Designing a minibinder against a DUF2059 domain-containing protein

The binder covered a surface formed mainly by two helical stretches of the target, a DUF2059 domain-containing protein from Betaproteobacteria. Leucine, valine, isoleucine and methionine side chains lay there among charged and polar ones.

Target sequence: MKQTATVIALTAFFLAGANPVHAEKSQETKEALAQRVLALWHIEDTAITMAQRPATSALLQARVALQGRVSAKKQEAALKSIVDNVQKYIDETTPIVKAESLRLKEPTLAPLLQQNFSEEELQQLIALFESPVKKKFEALVPQFERAFGEKVAENSRGEVDPRIAALSKEIGVKMRAAIMSP

Starting binder sequence: MGPLSRFLLAIQGEANAIEAEIRREFDGDEAARRTEALERLHARIVRGIIEEADRRFGLTAADLQ

Computed backbone of the complex, before any changes:
């Protein structure tokens, strides 16, 4: 800022002879940085995970529907069959979602990166994504989340379990009222 | 077993108690009709809970216990 007048004077020579080239080069450089951010940011993995959530929901619903209605042996056989169907769904949908995600990634996100970040900030994002300690941390995140989640669940059971029981009882009262009424 | 699975098991327990009450209080077609209605209501409640949990938090492999 304090050298703006001096830089502007030198830039005036630059602008007079290179203004369109400077603008194109600046925009092209920012676009290249955005594309490099997208190459490092594996957001398509999130899309694949989201496409699998209906299958996870279906498996949980099937497990509950079978529980208490068939023997443990029959439950295992039925669940195995359903797991096979779910695996087929995953195998068929994953490449479809991945292909669509990769096709849409640049046209959707590159403009958003360019609109919301400066060239310097895009360089900082690239440095962040390439950071060895960040890569190490991210690789450990699933382990950390599992360990932490297990501790929270274990240590909160004294407070959570009675509330689960109370809520389940309230639901039971409403089900009974609906079913046993004349 | 995670809290979602414990919750769903507890609701199954409530449905089981209602089914037992149906068998004590009603006979024949009436007992069958009420048992079928209970099964449909219970399934709708379970599905609603799972879908809401998935929407808010996402389901994980642990929830499949």
């Amino acid at each position: 800022m304090k050298q703006t007048a001096t830089v502007i004077a030198l830039t005036a020579f630059f602008l007079a002879g290179a203004n369109p080239v400077h603008a194109e080069k600046s925009q092209e450089t920012k676009e290249a940085l955005a594309q490099r951010v997208l190459a490092l940011w594996h957001i398509e993995d999130t899309a694949i995970t989201m496409a699998q959530r209906p299958a996870t929901s279906a498996l949980l619903q099937a497990r509950v529907a079978l529980q208490g209605r068939v023997s443990a042996k029959k439950q295992e056989a039925a669940l195995k069959s359903i797991v096979d169907n779910v695996q087929k769904y995953i195998d068929e949908t994953t490449p479809i979602v991945k292909a669509e995600s990769l096709r849409l990634k640049e046209p959707t996100l590159a403009p958003l990166l360019q609109q919301n970040f400066s060239e310097e900030e895009l360089q900082q994002l690239i440095a962040l994504f390439e950071s060895p300690v960040k890569k190490k941390f991210e690789a450990l995140v699933p382990q950390f989340e599992r360990a932490f989640g297990e501790k929270v669940a274990e240590n909160s059971r004294g407070e959570v379990d009675p509330r689960i029981a109370a809520l389940s009882k309230e639901i039971g009262v409403k089900m009974r009222a609906a079913i046993m009424s004349p | 077993m995670g809290p979602l699975s414990r919750f769903l098991l507890a609701i199954q327990g409530e449905a089981n108690a209602i089914e037992a009450e149906i068998r004590r209080e009603f006979d024949g077609d009436e007992a069958a009709r009420r048992t079928e209605a209970l099964e449909r209501l219970h399934a709708r409640i379970v599905r609603g809970i799972i879908e809401e949990a998935d929407r808010r938090f996402g389901l994980t492999a642990a929830d499949l216990q």

The binder, 65 residues long, laid two helices and a trailing loop across target residues 53–69 and 157–182. All structures and binding effects described here were computed, not observed. Each variant was made from the best design so far, the incumbent, and compared with it. Edits always refer to binder residues.

Modelling E14N suggested essentially unchanged binding. In the binder's first helix, E14 had formed a salt bridge with target K169. Asparagine gave that up, stayed against target G172 and hydrogen-bonded to the backbone of target S168. The salt bridge therefore looked replaceable, and the starting design remained the incumbent.

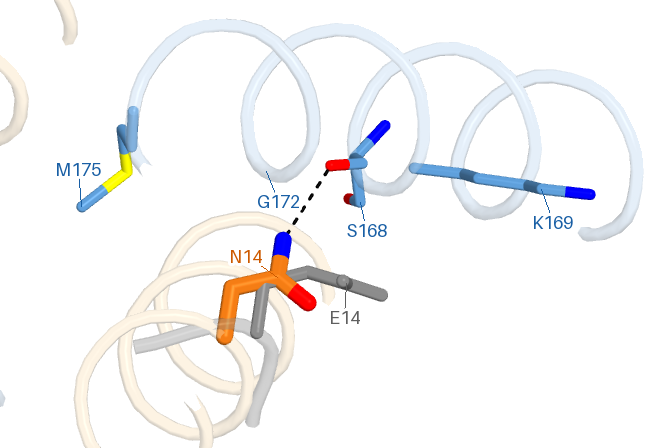
E14N near target S168, K169, G172 and M175, with the old side chain gray, the new one orange and target residues blue. Here and below, any dashes link polar atoms that lie close in one sampled model; the text counts only contacts that most of the models share.

The L8E/L38V/L41K variant was predicted to bind the target worse. Glutamate at 8 kept target V64 but lost L60. In the second helix, valine at 38 still met target I179, while lysine at 41 traded I179 for A178. Placing two charges against nonpolar surface was a plausible cost, although no edit was tested alone.

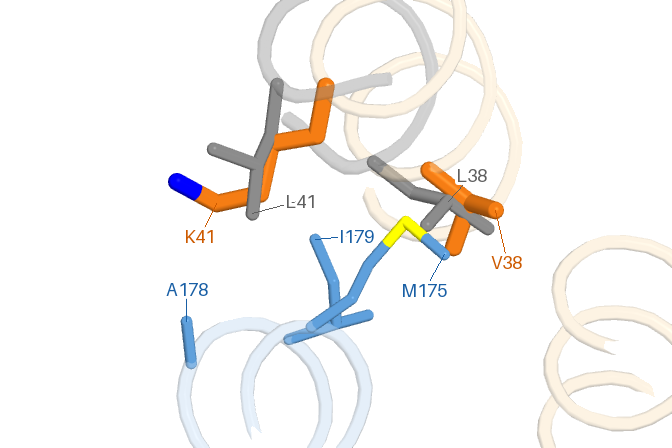
L41K and L38V beside target M175, A178 and I179.

The E21K/R55K/G58P change seemed to hurt predicted binding greatly. No reliable complex emerged, so new contacts could not be read. Lysine at 21 would have put a positive charge by target R176, formerly a salt-bridge partner. Binder R55 and G58 had only grazed target R53, but proline may have strained the loop that glycine allowed.

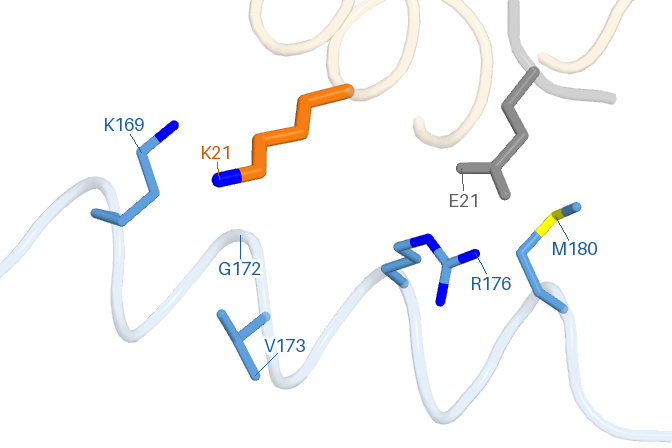
E21K, laid onto the earlier design's pose, with target K169, G172, V173, R176 and M180.

Taken alone, E21V was predicted to bind about as tightly as the incumbent. Valine lost the salt bridge but still lay against target R176 and M180. Removing the negative charge was thus tolerated, so loss of that bridge alone was unlikely to explain the previous result.

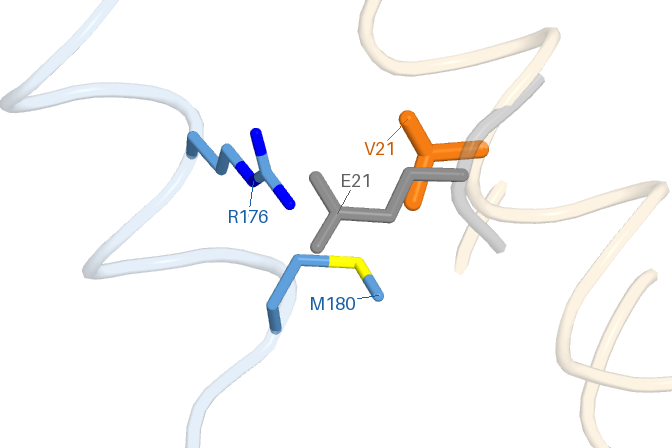
E21V beside target R176 and M180.

Applied to the incumbent, A10N/I18N/R34Q strongly disfavored binding in the model, which found no dependable placement. Binder I18 had nestled among target M175, R176 and I179, and binder R34 had hydrogen-bonded to the backbone of target I179 and S181. Binder A10 had been peripheral. A polar amide at 18 and a shorter reach at 34 were both suspects.

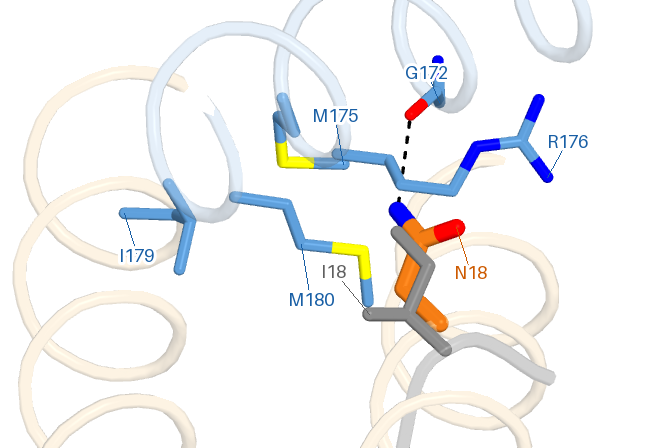
I18N with target G172, M175, R176, I179 and M180.

Given Q12R, the model expected improved binding. Glutamine, in the first helix, had only brushed target V64 and Q67, whereas arginine lay along V64, A65, Q67 and R69. Its long side chain apparently covered enough surface to outweigh the nearby positive charge of target R69. This variant became the incumbent.

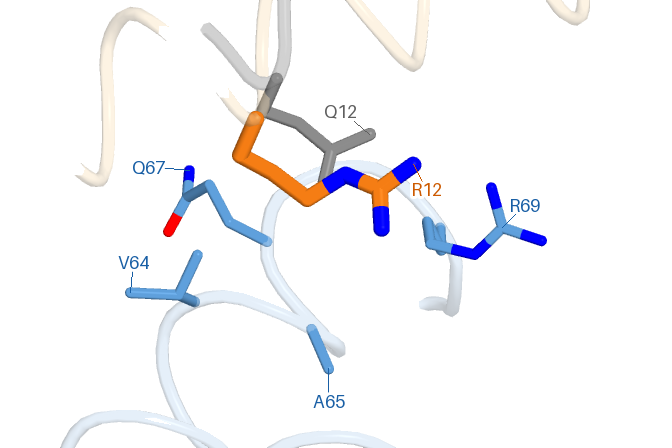
Q12R among target V64, A65, Q67 and R69.

Modelling R34K suggested little change in binding. Arginine, in the second helix, had hydrogen-bonded to the backbone of target I179, M180 and S181, while lysine reached only I179. The additional bonds apparently added little, and the incumbent stood.

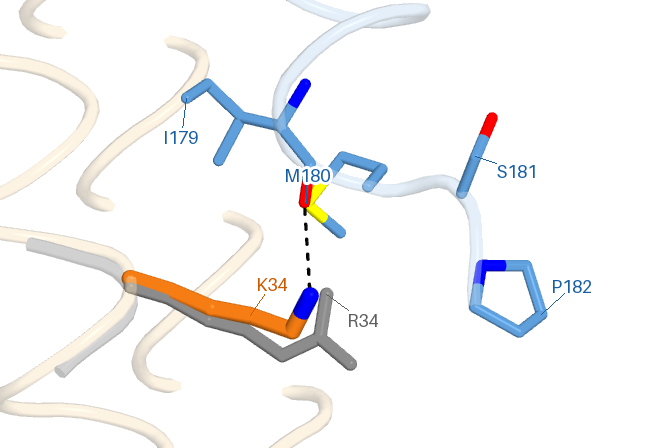
R34K near target I179, M180, S181 and P182.

The L8V/N16R/R47F variant was expected to bind less well. The shorter valine at 8 lost steady contact with target L60 and V64, and arginine at 16 gave up a hydrogen bond to the backbone of target Q67. Phenylalanine at 47 met target Q61 as arginine had, so the first-helix losses seemed the likelier explanation.

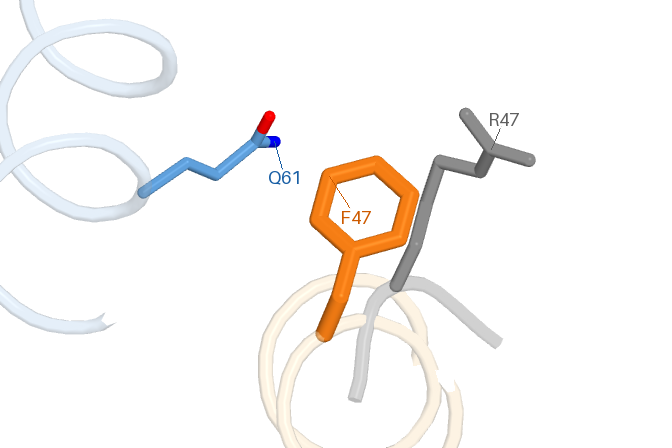
R47F beside target Q61.

The L8I/E19Q/E21V change seemed to hurt predicted binding. Isoleucine at 8 retained target V64 but lost L60, and glutamine at 19 lost a salt bridge to target R69. E21V again gave up its bridge to target R176. Because that edit had been neutral alone, suspicion fell on the other two.

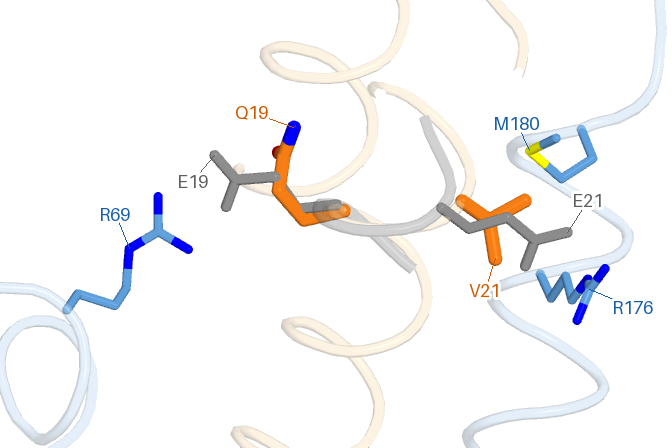
E21V and E19Q with target R69, R176 and M180.

Taken together, L8Y/N16L/I22T was predicted to bind less tightly than the incumbent. Tyrosine at 8 preserved contact with target L60 and V64. Leucine at 16, however, could not keep the hydrogen bond to target Q67, and the smaller threonine at 22 scarcely reached target I179. Those losses may have mattered, as may the tyrosine's bulk.

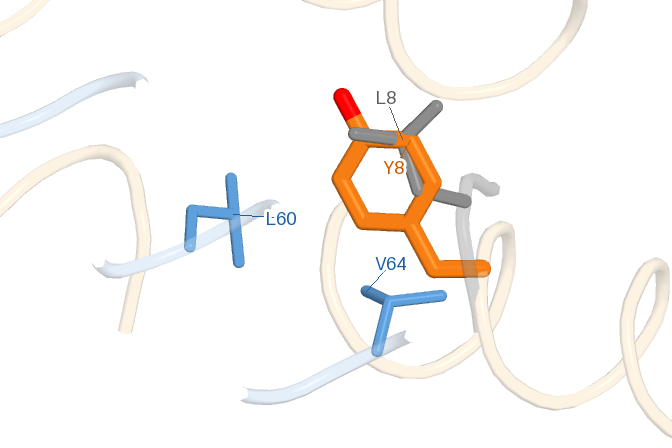
L8Y against target L60 and V64.

Applied to the incumbent, F7L/E25R/H42F favored binding in the model. Leucine at 7 kept target I164 and L167, exchanging I171 for S168, and arginine at 25 still lay against target M180. In the second helix, phenylalanine at 42 settled against target V64 and A65, where histidine had made little contact. That added nonpolar contact offered an explanation, though no edit was isolated. All three were carried forward.

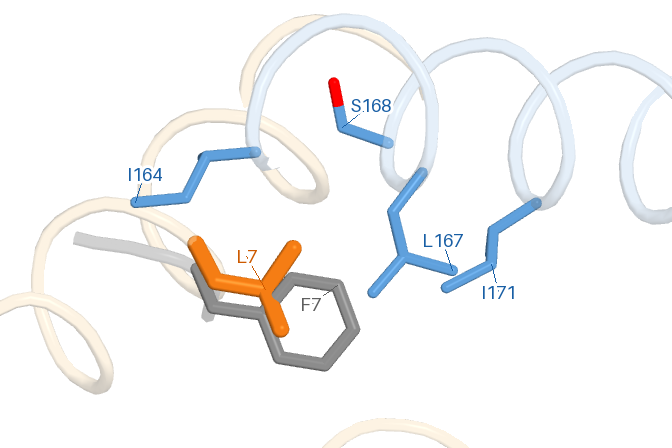
F7L among target I164, L167, S168 and I171.

Given I18Y, the model expected much the same binding. Tyrosine kept target R176 and I179, exchanged M175 for M180 and added a hydrogen bond to the R176 backbone. Meanwhile binder I22 lost target I179. Gains and losses may have cancelled, and isoleucine stayed.

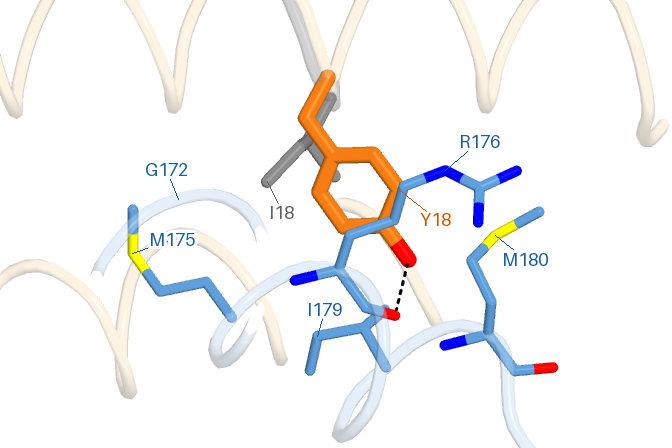
I18Y with target G172, M175, R176, I179 and M180.

Modelling E14D/A15G/L59M suggested far poorer binding, with no trustworthy bound arrangement. Binder E14 had lain against target S168, K169 and G172, and binder A15 against target M175. In the loop, binder L59 had made a backbone hydrogen bond to target R53. Aspartate and glycine both favor helices less than the residues they replaced, so the adjacent pair may have destabilized the first helix.

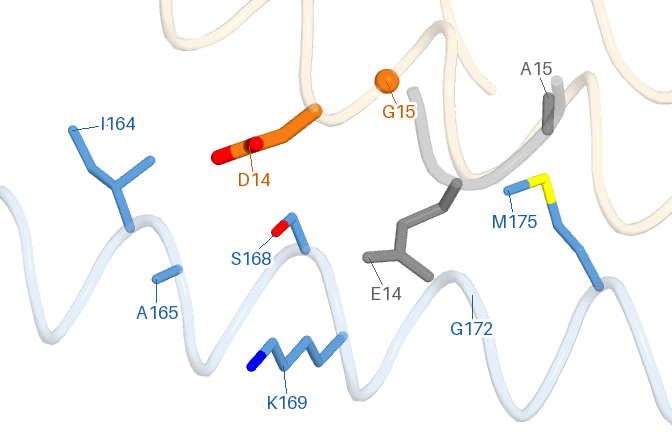
E14D and A15G, laid onto the earlier design's pose, with target I164, A165, S168, K169, G172 and M175.

The S5M variant was predicted to bind the target better. Serine, early in the first helix, had hardly reached target L60. Methionine rested against both L60 and R63, and binder I50 and L59 also gained contact with target S57. A longer, flexible nonpolar side chain seemingly filled unused space, and this variant became the incumbent.

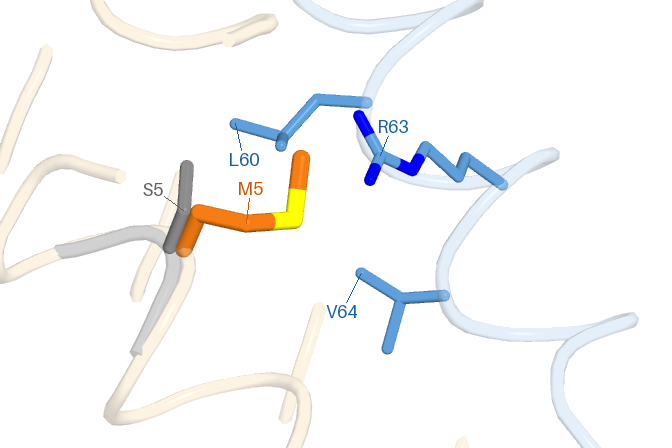
S5M near target L60, R63 and V64.

The L64T change seemed to do little to predicted binding. Leucine, near the binder's C-terminus, had touched target T56, L59 and L60 and made a backbone hydrogen bond to target R63. Threonine kept only T56. The contacts did not explain why so much loss was tolerated, and the edit was not kept.

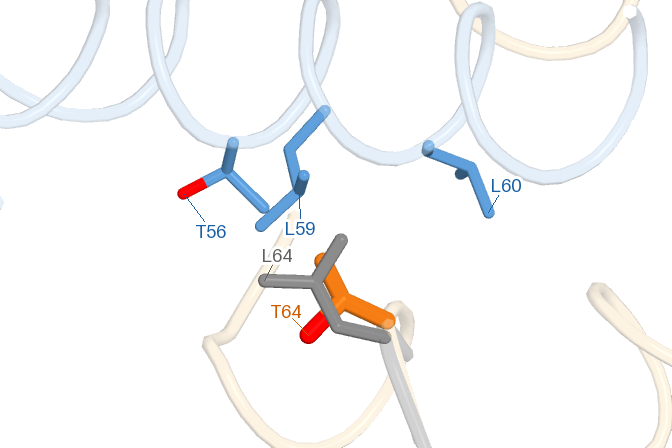
L64T beside target T56, L59 and L60.

Taken together, L4E/F26Y/F42W was expected to bind less tightly than the incumbent. Glutamate at 4 lost leucine's contact with target L60, while tyrosine at 26 retained target M180. Tryptophan at 42 met target V64 and A65, but binder R12 lost its hydrogen bond to the A65 backbone. Either the new charge or crowding by the larger ring could have been responsible.

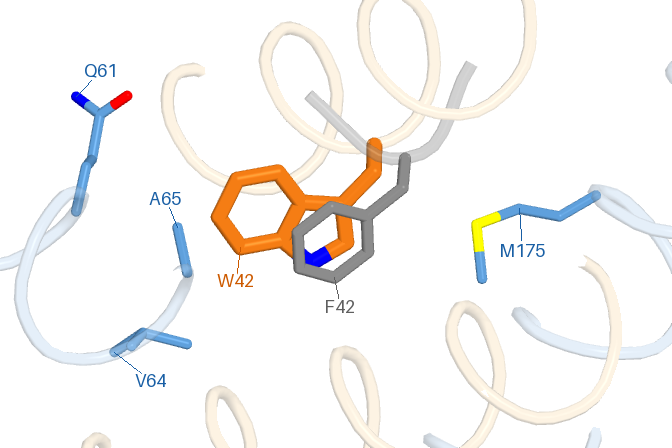
F42W with target Q61, V64, A65 and M175.

Applied to the incumbent, R12Q/I50S/D54Y strongly disfavored binding in the model. Glutamine at 12 replaced arginine's broad contact with a hydrogen bond to the backbone of target V64. Serine at 50 largely withdrew from target S57, L60 and Q61, and tyrosine at 54 exchanged a salt bridge with target R53 for contact with S57. Undoing the earlier gain at 12 likely contributed, alongside these second-helix losses.

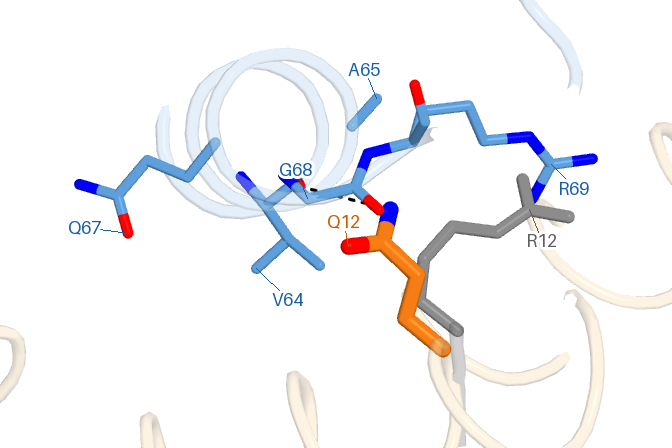
R12Q among target V64, A65, Q67, G68 and R69.

Given E39D, the model expected essentially unaltered binding. The shorter aspartate, in the second helix, preserved the salt bridge to target R69, although binder N16 lost a hydrogen bond to that arginine. Either acid seemed to serve, and the incumbent stood.

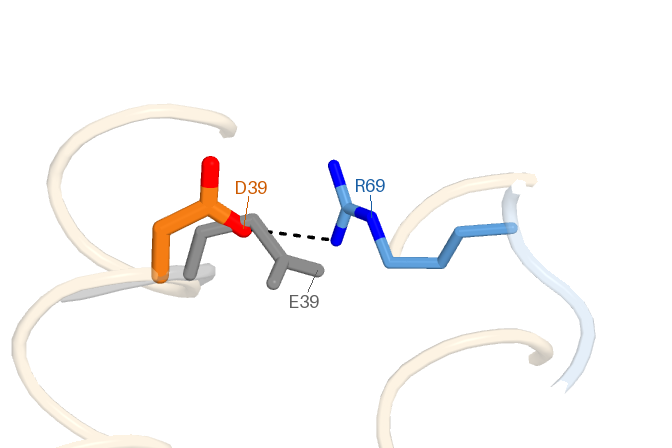
E39D beside target R69.

The best design overall carried S5M/F7L/Q12R/E25R/H42F. Its interface was modelled with confidence, and its predicted binding was far better than that of the starting design.

Final binder sequence: MGPLMRLLLAIRGEANAIEAEIRRRFDGDEAARRTEALERLFARIVRGIIEEADRRFGLTAADLQ

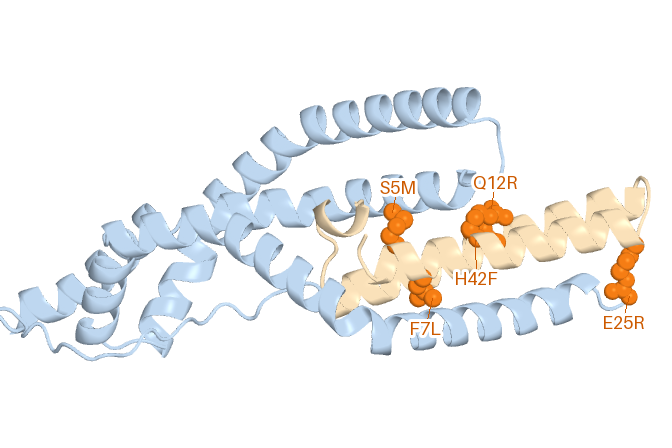
The whole final complex, with the target pale blue, the binder pale orange and side chains that differ from the start as orange spheres.

The predictions favored fuller coverage of the target surface from L60 to R69. The clearest evidence came from single edits, which supported methionine at binder position 5 and arginine at 12. Phenylalanine at 42 had support only as part of a group. Leucines at 4 and 8 and isoleucine at 50 completed this patch, and every replacement of L8 occurred in a poorer variant, though always with other edits.

Along the other target stretch, from I164 to M180, the favored design used nonpolar side chains at binder positions 7, 11, 15, 18, 22, 38, 41 and 45, with tyrosine also tolerated at 18. Acids at 19, 39 and 54 paired with target arginines, and asparagine at 16 supplied a hydrogen bond. Positions 14, 21, 34 and 64 each accepted a substitution that removed contacts.

With the caution that grouped edits obscured individual causes, the predictions argued against charged or small polar residues at the nonpolar contacts, a positive charge facing target R176, glycine within the first helix and proline at binder position 58.